Changes to a nanobody against an SCP2 domain protein

The target was the SCP2 sterol-binding domain-containing protein from Peribacillus tepidiphilus.

Target sequence: MSELLKQFIKECNKRNHISLLLPEKGMYVKILIGESQYGFFISKEAITLELSEESHTIVQIECNLQTATAWLSGKMKLQELINQKTMKVKGSFRDVLRLESIVMLAKPY

Starting nanobody, numbered sequentially along the chain: QVQLQESGGGLVQAGGSLRLSCAASGRTFSISDMGWFRQAPGKEREFVAAIDISSGSTNYADSVKGRFTISRDNAKNTVYLQMNSLKPEDTAVYYCAANERDAGGYMSFYWGQGTQVTVSS

Predicted complex (target, then binder):
Amino acid sequence: MSELLKQFIKECNKRNHISLLLPEKGMYVKILIGESQYGFFISKEAITLELSEESHTIVQIECNLQTATAWLSGKMKLQELINQKTMKVKGSFRDVLRLESIVMLAKPY
Amino acid sequence: QVQLQESGGGLVQAGGSLRLSCAASGRTFSISDMGWFRQAPGKEREFVAAIDISSGSTNYADSVKGRFTISRDNAKNTVYLQMNSLKPEDTAVYYCAANERDAGGYMSFYWGQGTQVTVSS
Repeated sequence: MSELLKQFIKECNKRNHISLLLPEKGMYVKILIGESQYGFFISKEAITLELSEESHTIVQIECNLQTATAWLSGKMKLQELINQKTMKVKGSFRDVLRLESIVMLAKPY
Repeated sequence: QVQLQESGGGLVQAGGSLRLSCAASGRTFSISDMGWFRQAPGKEREFVAAIDISSGSTNYADSVKGRFTISRDNAKNTVYLQMNSLKPEDTAVYYCAANERDAGGYMSFYWGQGTQVTVSS
């Protein structure tokens, strides 16, 4: 999981257009896989593994490792996984749909 | 089961105005938010505006603040997007979206089929 996140963040930071989608207020994405907890932080400047002490919103995602891999590698969209009940998400409407757009831009297309 | 139907799209000259409508039908009592997204040719879908159905609280993308206004008519289960001072950059398919939350706060999403807005220079 940690290596998957590092690769995802590396791909995100290569994309110039992702800055247009980054929130003014930071967003922490918390990913729960069984008893393990992972996360990454999205700010106006960058996407990082390190938490900011600044004020932020939270998107919480619950899924298994296979689902997280399919999502972060760009194989499946966040909305598809939610609708299929393989991923459970809490967060604001705007934040979750912004997160979908960011992950989709990290793909080669 | 929530169905969303957009209307009000079309062709307009730069500086003009359009009003989009989105009517929700079916099991609408658990809808917590409705909003608008748009997708221009060759670009990713982007957030435009959203409204909390219960409180009326609104949010806008920076690119449309001051030009677009989202509003609601809860009696009709309808939200509106008033688009003023339109620019060619606003050309896109506009999608209505709704968010449903269960008792635990877990989300589901519904989308309309989209309505074309074309702004000519």

All structures and outcomes here were predicted by computation, and none was measured.

1. Changing the binder's arginine 101 to glutamine and phenylalanine 109 to tyrosine, both in CDR3, gave a variant that scored below the starting baseline. Arg101 had hydrogen-bonded to the backbone of target Gly91, while Phe109 had rested against the target's hydrophobic Ile82, Phe93, Val96 and Leu97. The variant could not be placed reliably, so neither change could be singled out.

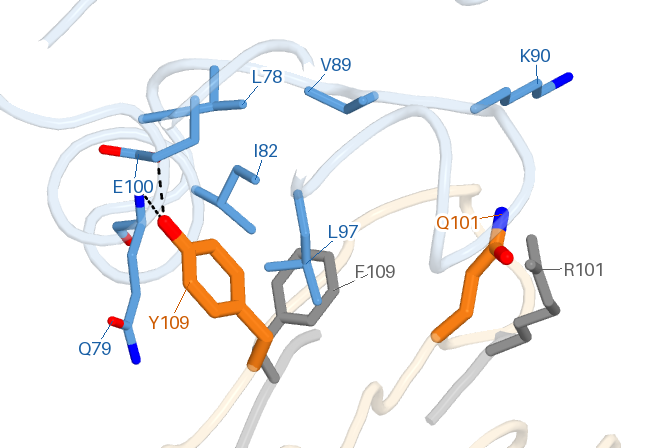
Phenylalanine 109 to tyrosine and arginine 101 to glutamine near target Gln79, Ile82, Lys90 and Leu97, with old side chains gray, new ones orange and target residues blue. In every panel, a dashed line is a polar contact in that particular model; the text follows the consensus of the predictions, so the two can differ.

2. With asparagine 99 to tyrosine and phenylalanine 109 to asparagine in CDR3, the variant outperformed the baseline in silico. Tyr99 kept its predecessor's contact with target Phe93 and also reached Gln79, forming a hydrogen bond. Asn109 retained only Ile82 of the hydrophobic cluster, but hydrogen-bonded to target Asn83 and the backbones of Gln79 and Asn83. Polar partners thus seemed to compensate for the lost ring. In the framework, Glu44 gained a salt bridge to target Lys77, Phe47 switched from target Arg94 to Leu97, and Tyr60 and Trp111 lost hydrogen bonds. Both changes entered the baseline.

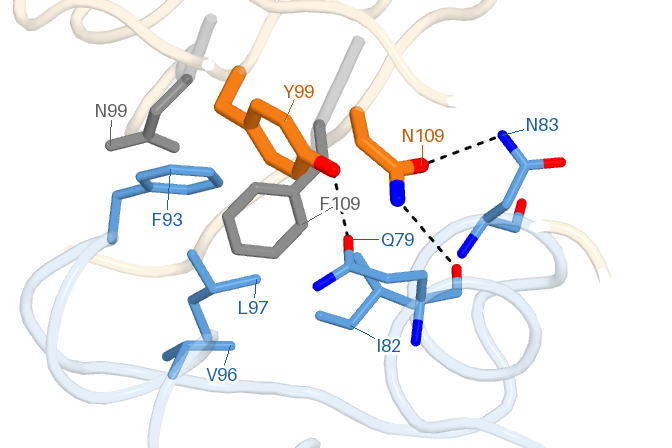
Phenylalanine 109 to asparagine and asparagine 99 to tyrosine, with target Gln79, Ile82, Asn83 and Phe93.

3. Aspartate 33 to histidine in CDR1, together with glycine 104 to leucine in CDR3, was superior by the score, and both were kept. The contacts stayed the same: residue 33 lay against target Phe93, and the backbone of residue 104 bonded to target Lys90. Histidine may be a better neighbour for an aromatic ring than a charged carboxylate is, but its share of the gain was not isolated.

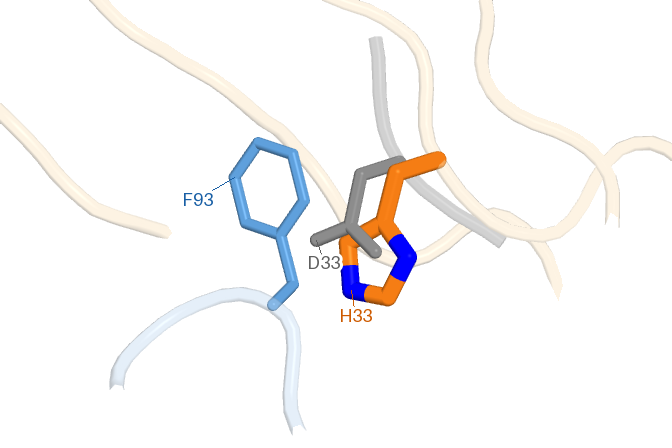
Aspartate 33 to histidine beside target Phe93.

4. The variant carrying tyrosine 99 to arginine and leucine 104 to tyrosine scored far below the baseline. Tyr99 had spanned target Gln79 and Phe93, and Leu104 had supplied a backbone bond to target Lys90. No dependable binding arrangement emerged. A flexible cation may have been a poor substitute for the ring at 99, though the added bulk at 104 could also have mattered.

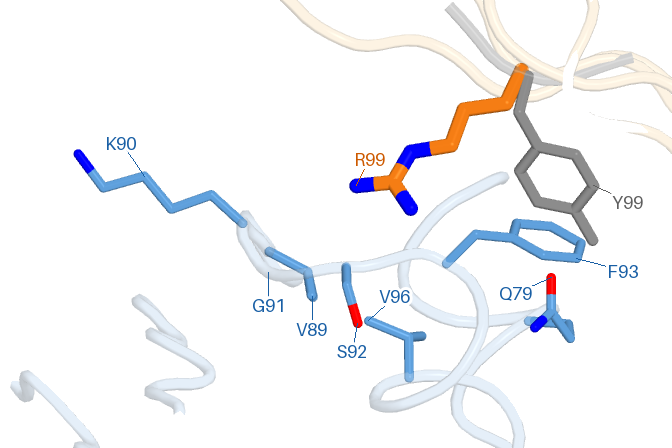
Tyrosine 99 to arginine, overlaid on the earlier design's pose, with target Gln79, Gly91 and Phe93.

5. On its own, glycine 105 to glutamine in CDR3 underperformed in silico by a wide margin. Both residues only grazed target Val89 and Lys90, and binder Ser108 even gained a hydrogen bond to target Lys85, so the contacts did not explain the drop. Glycine permits backbone angles that other residues resist, and the loop may have needed that freedom.

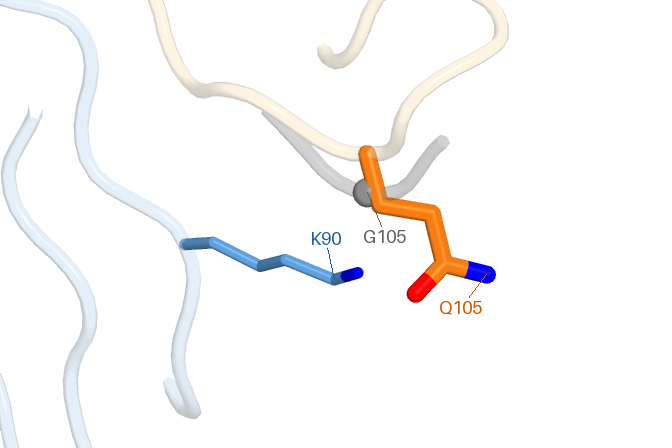
Glycine 105 to glutamine near target Lys90.

6. Glycine 105 to valine was far inferior to the baseline by the score. Where glycine had lightly brushed target Val89 and Lys90, valine left the whole complex uncertain. Since a polar and a hydrophobic replacement had fared alike, the likely problem was having a side chain here at all.

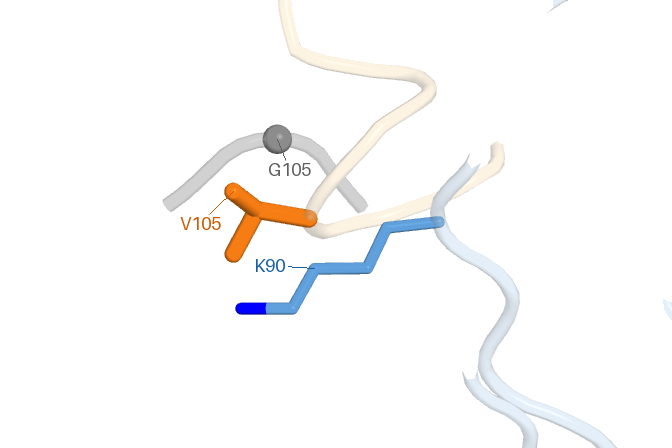
Glycine 105 to valine, superimposed on the earlier design's pose, near target Lys90.

7. A single change, arginine 101 to tyrosine, scored above the baseline and was carried forward. Tyrosine preserved the hydrogen bond to the backbone of target Gly91 and added one to that of Phe93. Binder Met107 gained contact with target Phe93, while binder Tyr106 lost a bond to target Gln60. A hydroxyl on a rigid ring, able to both donate and accept hydrogen bonds, plausibly suited this stretch of backbone better than arginine did.

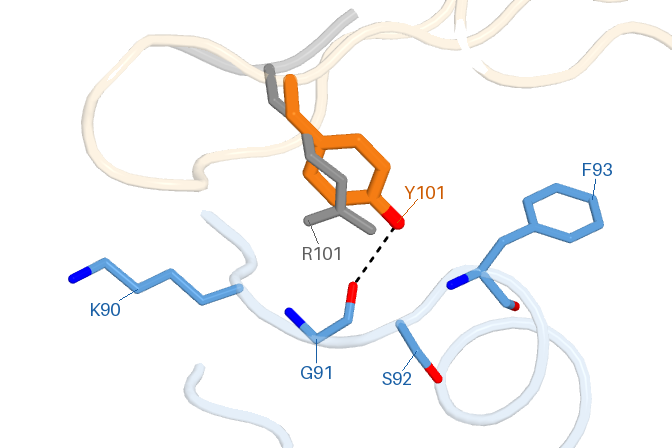
Arginine 101 to tyrosine beside target Lys90, Gly91, Ser92 and Phe93.

8. Combining histidine 33 to methionine with tyrosine 106 to glutamate produced a variant that badly underperformed the baseline in silico. His33 had touched target Phe93. Tyr106, in CDR3, had lain against the target's strand residues Glu62, Lys88 and Lys90, hydrogen-bonding to Glu62. The new complex was too uncertain to interpret, but glutamate would have removed a broad ring and brought like charges together near Glu62.

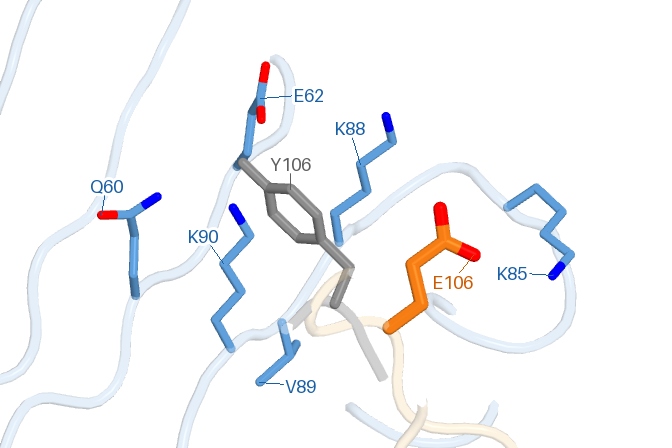
Tyrosine 106 to glutamate, with target Gln60, Glu62, Lys88 and Lys90.

9. Methionine 34 to valine in CDR1 and aspartate 52 to glutamate in CDR2 together outperformed the baseline in silico, and both were retained. Neither position touched the target consistently, before or after. Binder Phe37 lost a contact with target Gln79, and binder Asn109 lost a hydrogen bond to it. The contacts did not account for the gain, which may have come indirectly through loop shape.

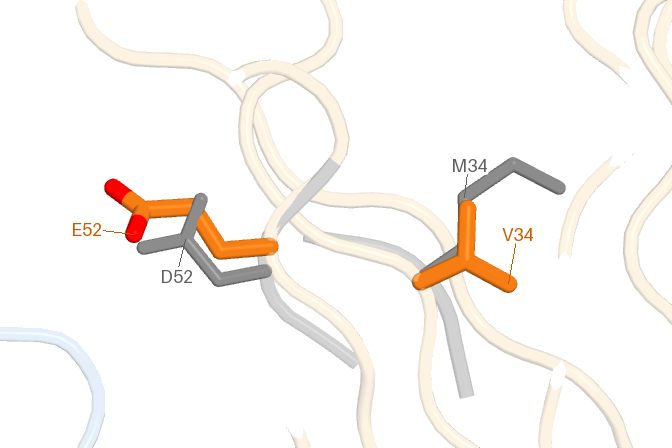
Methionine 34 to valine and aspartate 52 to glutamate, with no target residue near enough to draw.

10. Changing asparagine 109 to leucine put the score far below the baseline. Asn109 had sat against target Ile82 and Asn83, hydrogen-bonding to Asn83 and the helix backbone. With leucine, the nanobody had no trustworthy placement. Leucine is similar in size but its side chain cannot hydrogen-bond, which suggested that the amide mattered.

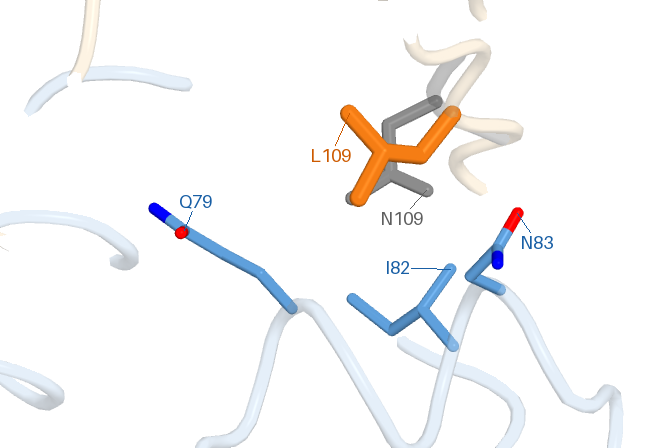
Asparagine 109 to leucine, with target Gln79, Ile82 and Asn83.

11. By the score, tyrosine 101 to phenylalanine plus tyrosine 106 to glycine was greatly inferior. The first change removed the hydroxyl available to the backbone of target Gly91 and Phe93. The second removed the ring that had covered target Glu62, Lys88, Val89 and Lys90. Either loss might explain why the prediction failed to settle on a complex.

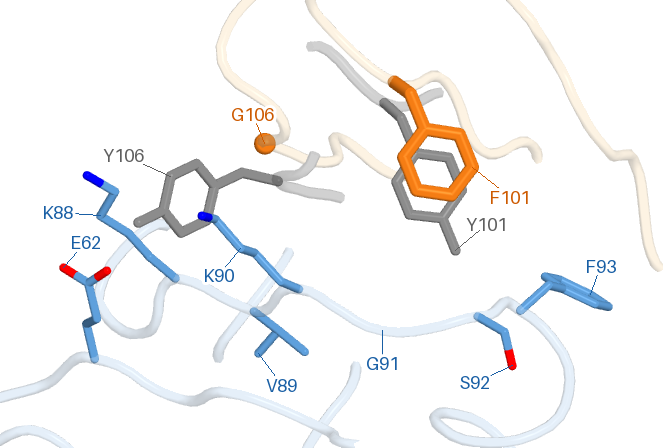
Tyrosine 106 to glycine and tyrosine 101 to phenylalanine, laid over the earlier design's pose, with target Glu62, Lys88, Lys90, Gly91 and Phe93.

12. Tyrosine 106 to phenylalanine, made alongside asparagine 109 to lysine, scored far below the baseline. Phe106 covered the same target residues but could not hydrogen-bond to Glu62. Lys109 exchanged asparagine's bonds for a salt bridge with target Glu100, while binder Arg45 lost its own bridge to that residue and binder Tyr99 lost hold of target Gln79. The new charge pair appeared to displace an existing one without making up for the missing hydrogen bonds.

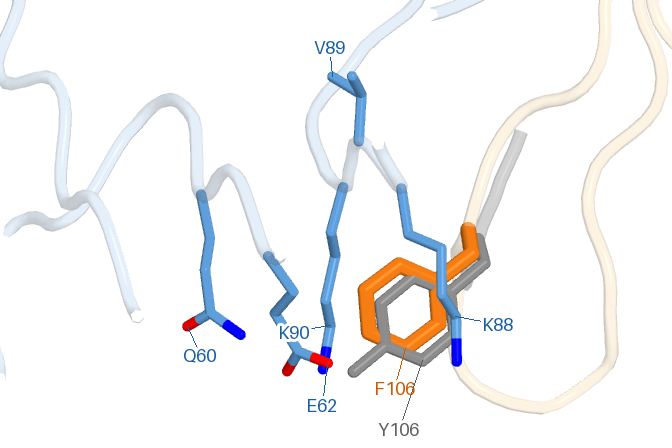
Tyrosine 106 to phenylalanine, with target Glu62, Lys88, Val89 and Lys90.

13. The variant with tyrosine 106 to aspartate and serine 108 to glycine underperformed heavily in silico. Ser108 had only skimmed target Ile82 and Lys85, whereas Tyr106 had made extensive contact with the strands. No reliable complex was found. Losing the tyrosine and placing an acid near target Glu62 seemed the likelier cause, although a second glycine could have loosened CDR3.

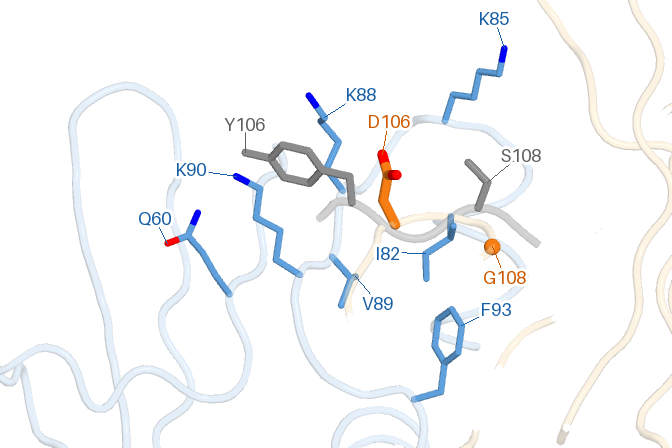
Tyrosine 106 to aspartate and serine 108 to glycine, with target Gln60, Ile82, Lys85, Lys88 and Lys90.

14. Alanine 50 to threonine in CDR2, paired with tyrosine 99 to isoleucine, was much inferior by the score. Both original residues had touched target Phe93, and Tyr99 had also bonded to target Gln79. The variant's position on the target was unresolved. Threonine may have crowded Phe93, and isoleucine lacked tyrosine's reach and hydroxyl.

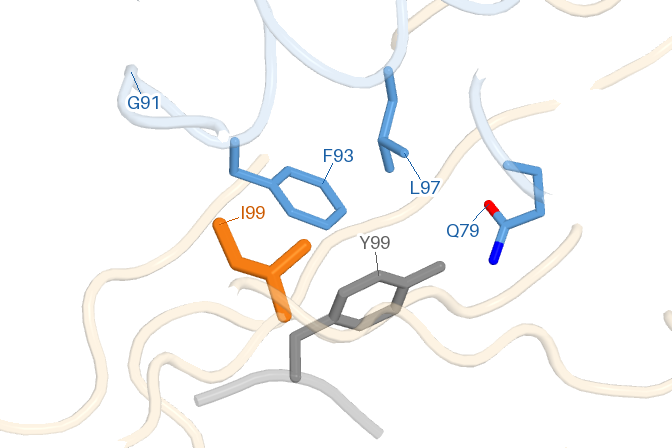
Tyrosine 99 to isoleucine, with target Gln79, Gly91, Phe93 and Leu97.

15. Tried on the current baseline, glycine 105 to valine again scored far lower. This time the contacts could be read: valine still grazed target Val89 and Lys90 but no longer Gly91, and neighbouring binder Leu104 lost its backbone bond to Lys90. That fitted the idea that a side chain at 105 disturbed the loop.

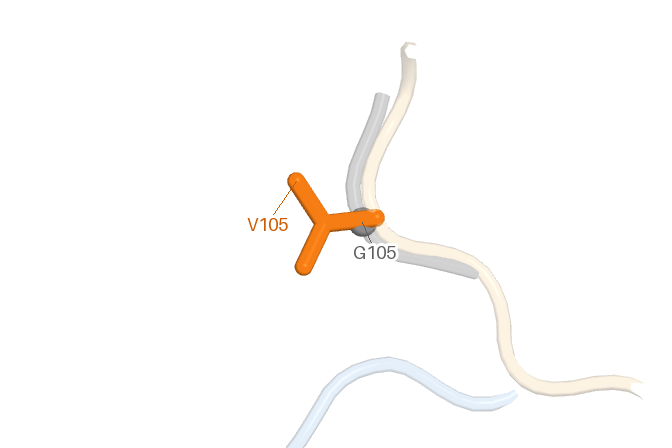
Glycine 105 to valine, with no target residue close enough to be shown.

16. Reverting asparagine 109 to phenylalanine gave a variant that strongly underperformed the baseline in silico. The ring touched target Gln79 and Ile82 but made none of asparagine's hydrogen bonds, nor did it regain its original contacts with Phe93, Val96 and Leu97. Binder Arg45 lost its salt bridge to target Glu100, Tyr99 its close packing with target Gln79, and Met107 its contact with target Phe93. With Tyr99 present, the ring may no longer have fitted its old site.

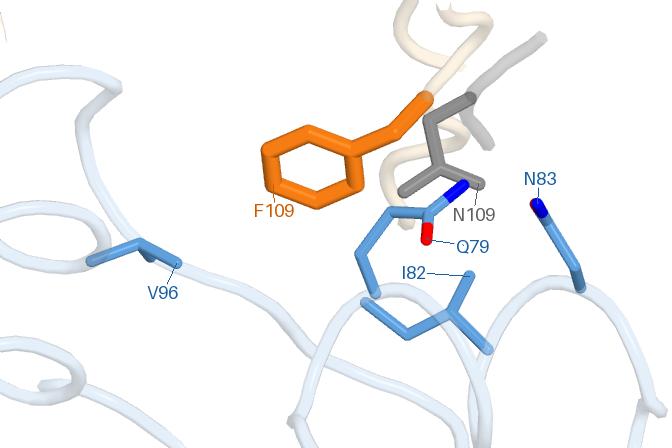
Asparagine 109 to phenylalanine, with target Gln79, Ile82, Asn83 and Val96.

The best design overall was variant 9, which carried His33, Val34, Glu52, Tyr99, Tyr101, Leu104 and Asn109. It scored far above the starting nanobody, and its interface was predicted with confidence.

Final sequence: QVQLQESGGGLVQAGGSLRLSCAASGRTFSISHVGWFRQAPGKEREFVAAIEISSGSTNYADSVKGRFTISRDNAKNTVYLQMNSLKPEDTAVYYCAAYEYDALGYMSNYWGQGTQVTVSS

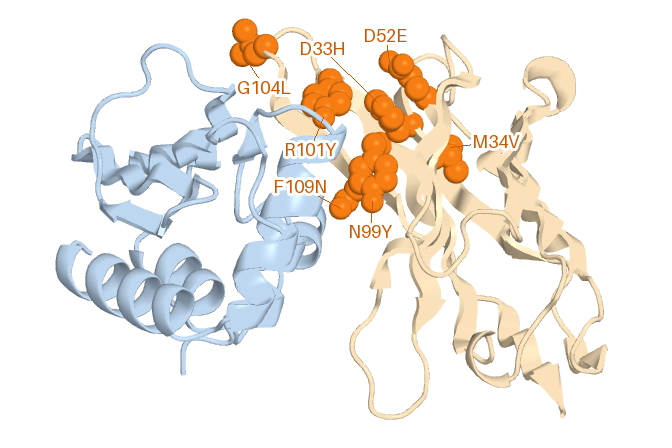
The final complex, with the target pale blue, the binder pale orange and side chains differing from the start as orange spheres.

The predictions favored a binder that surrounded target Phe93 with rings and small or nonpolar side chains: His33, Ala50, Tyr99 and Met107. Hydrogen bonds bordered this patch, from binder Tyr99 to target Gln79, Tyr101 to the target backbone at Gly91 and Phe93, Tyr106 to target Glu62, and Asn109 to the target helix around Asn83. The backbones of binder Leu104 and Met107 held target Lys90 and Val89. In the framework, Phe37 and Phe47 covered target Leu97, Glu44 paired with target Lys77 and Lys107, and Arg45 with target Glu100.

Single changes gave the clearest support for tyrosine at binder position 101, glycine at 105 and a small polar amide at 109. The predictions also favored keeping Tyr99 and Tyr106, although these were only ever changed alongside other residues. They argued against adding a side chain at 105, placing acids at 106, or trading Asn109 for a hydrophobic residue once Tyr99 was in place.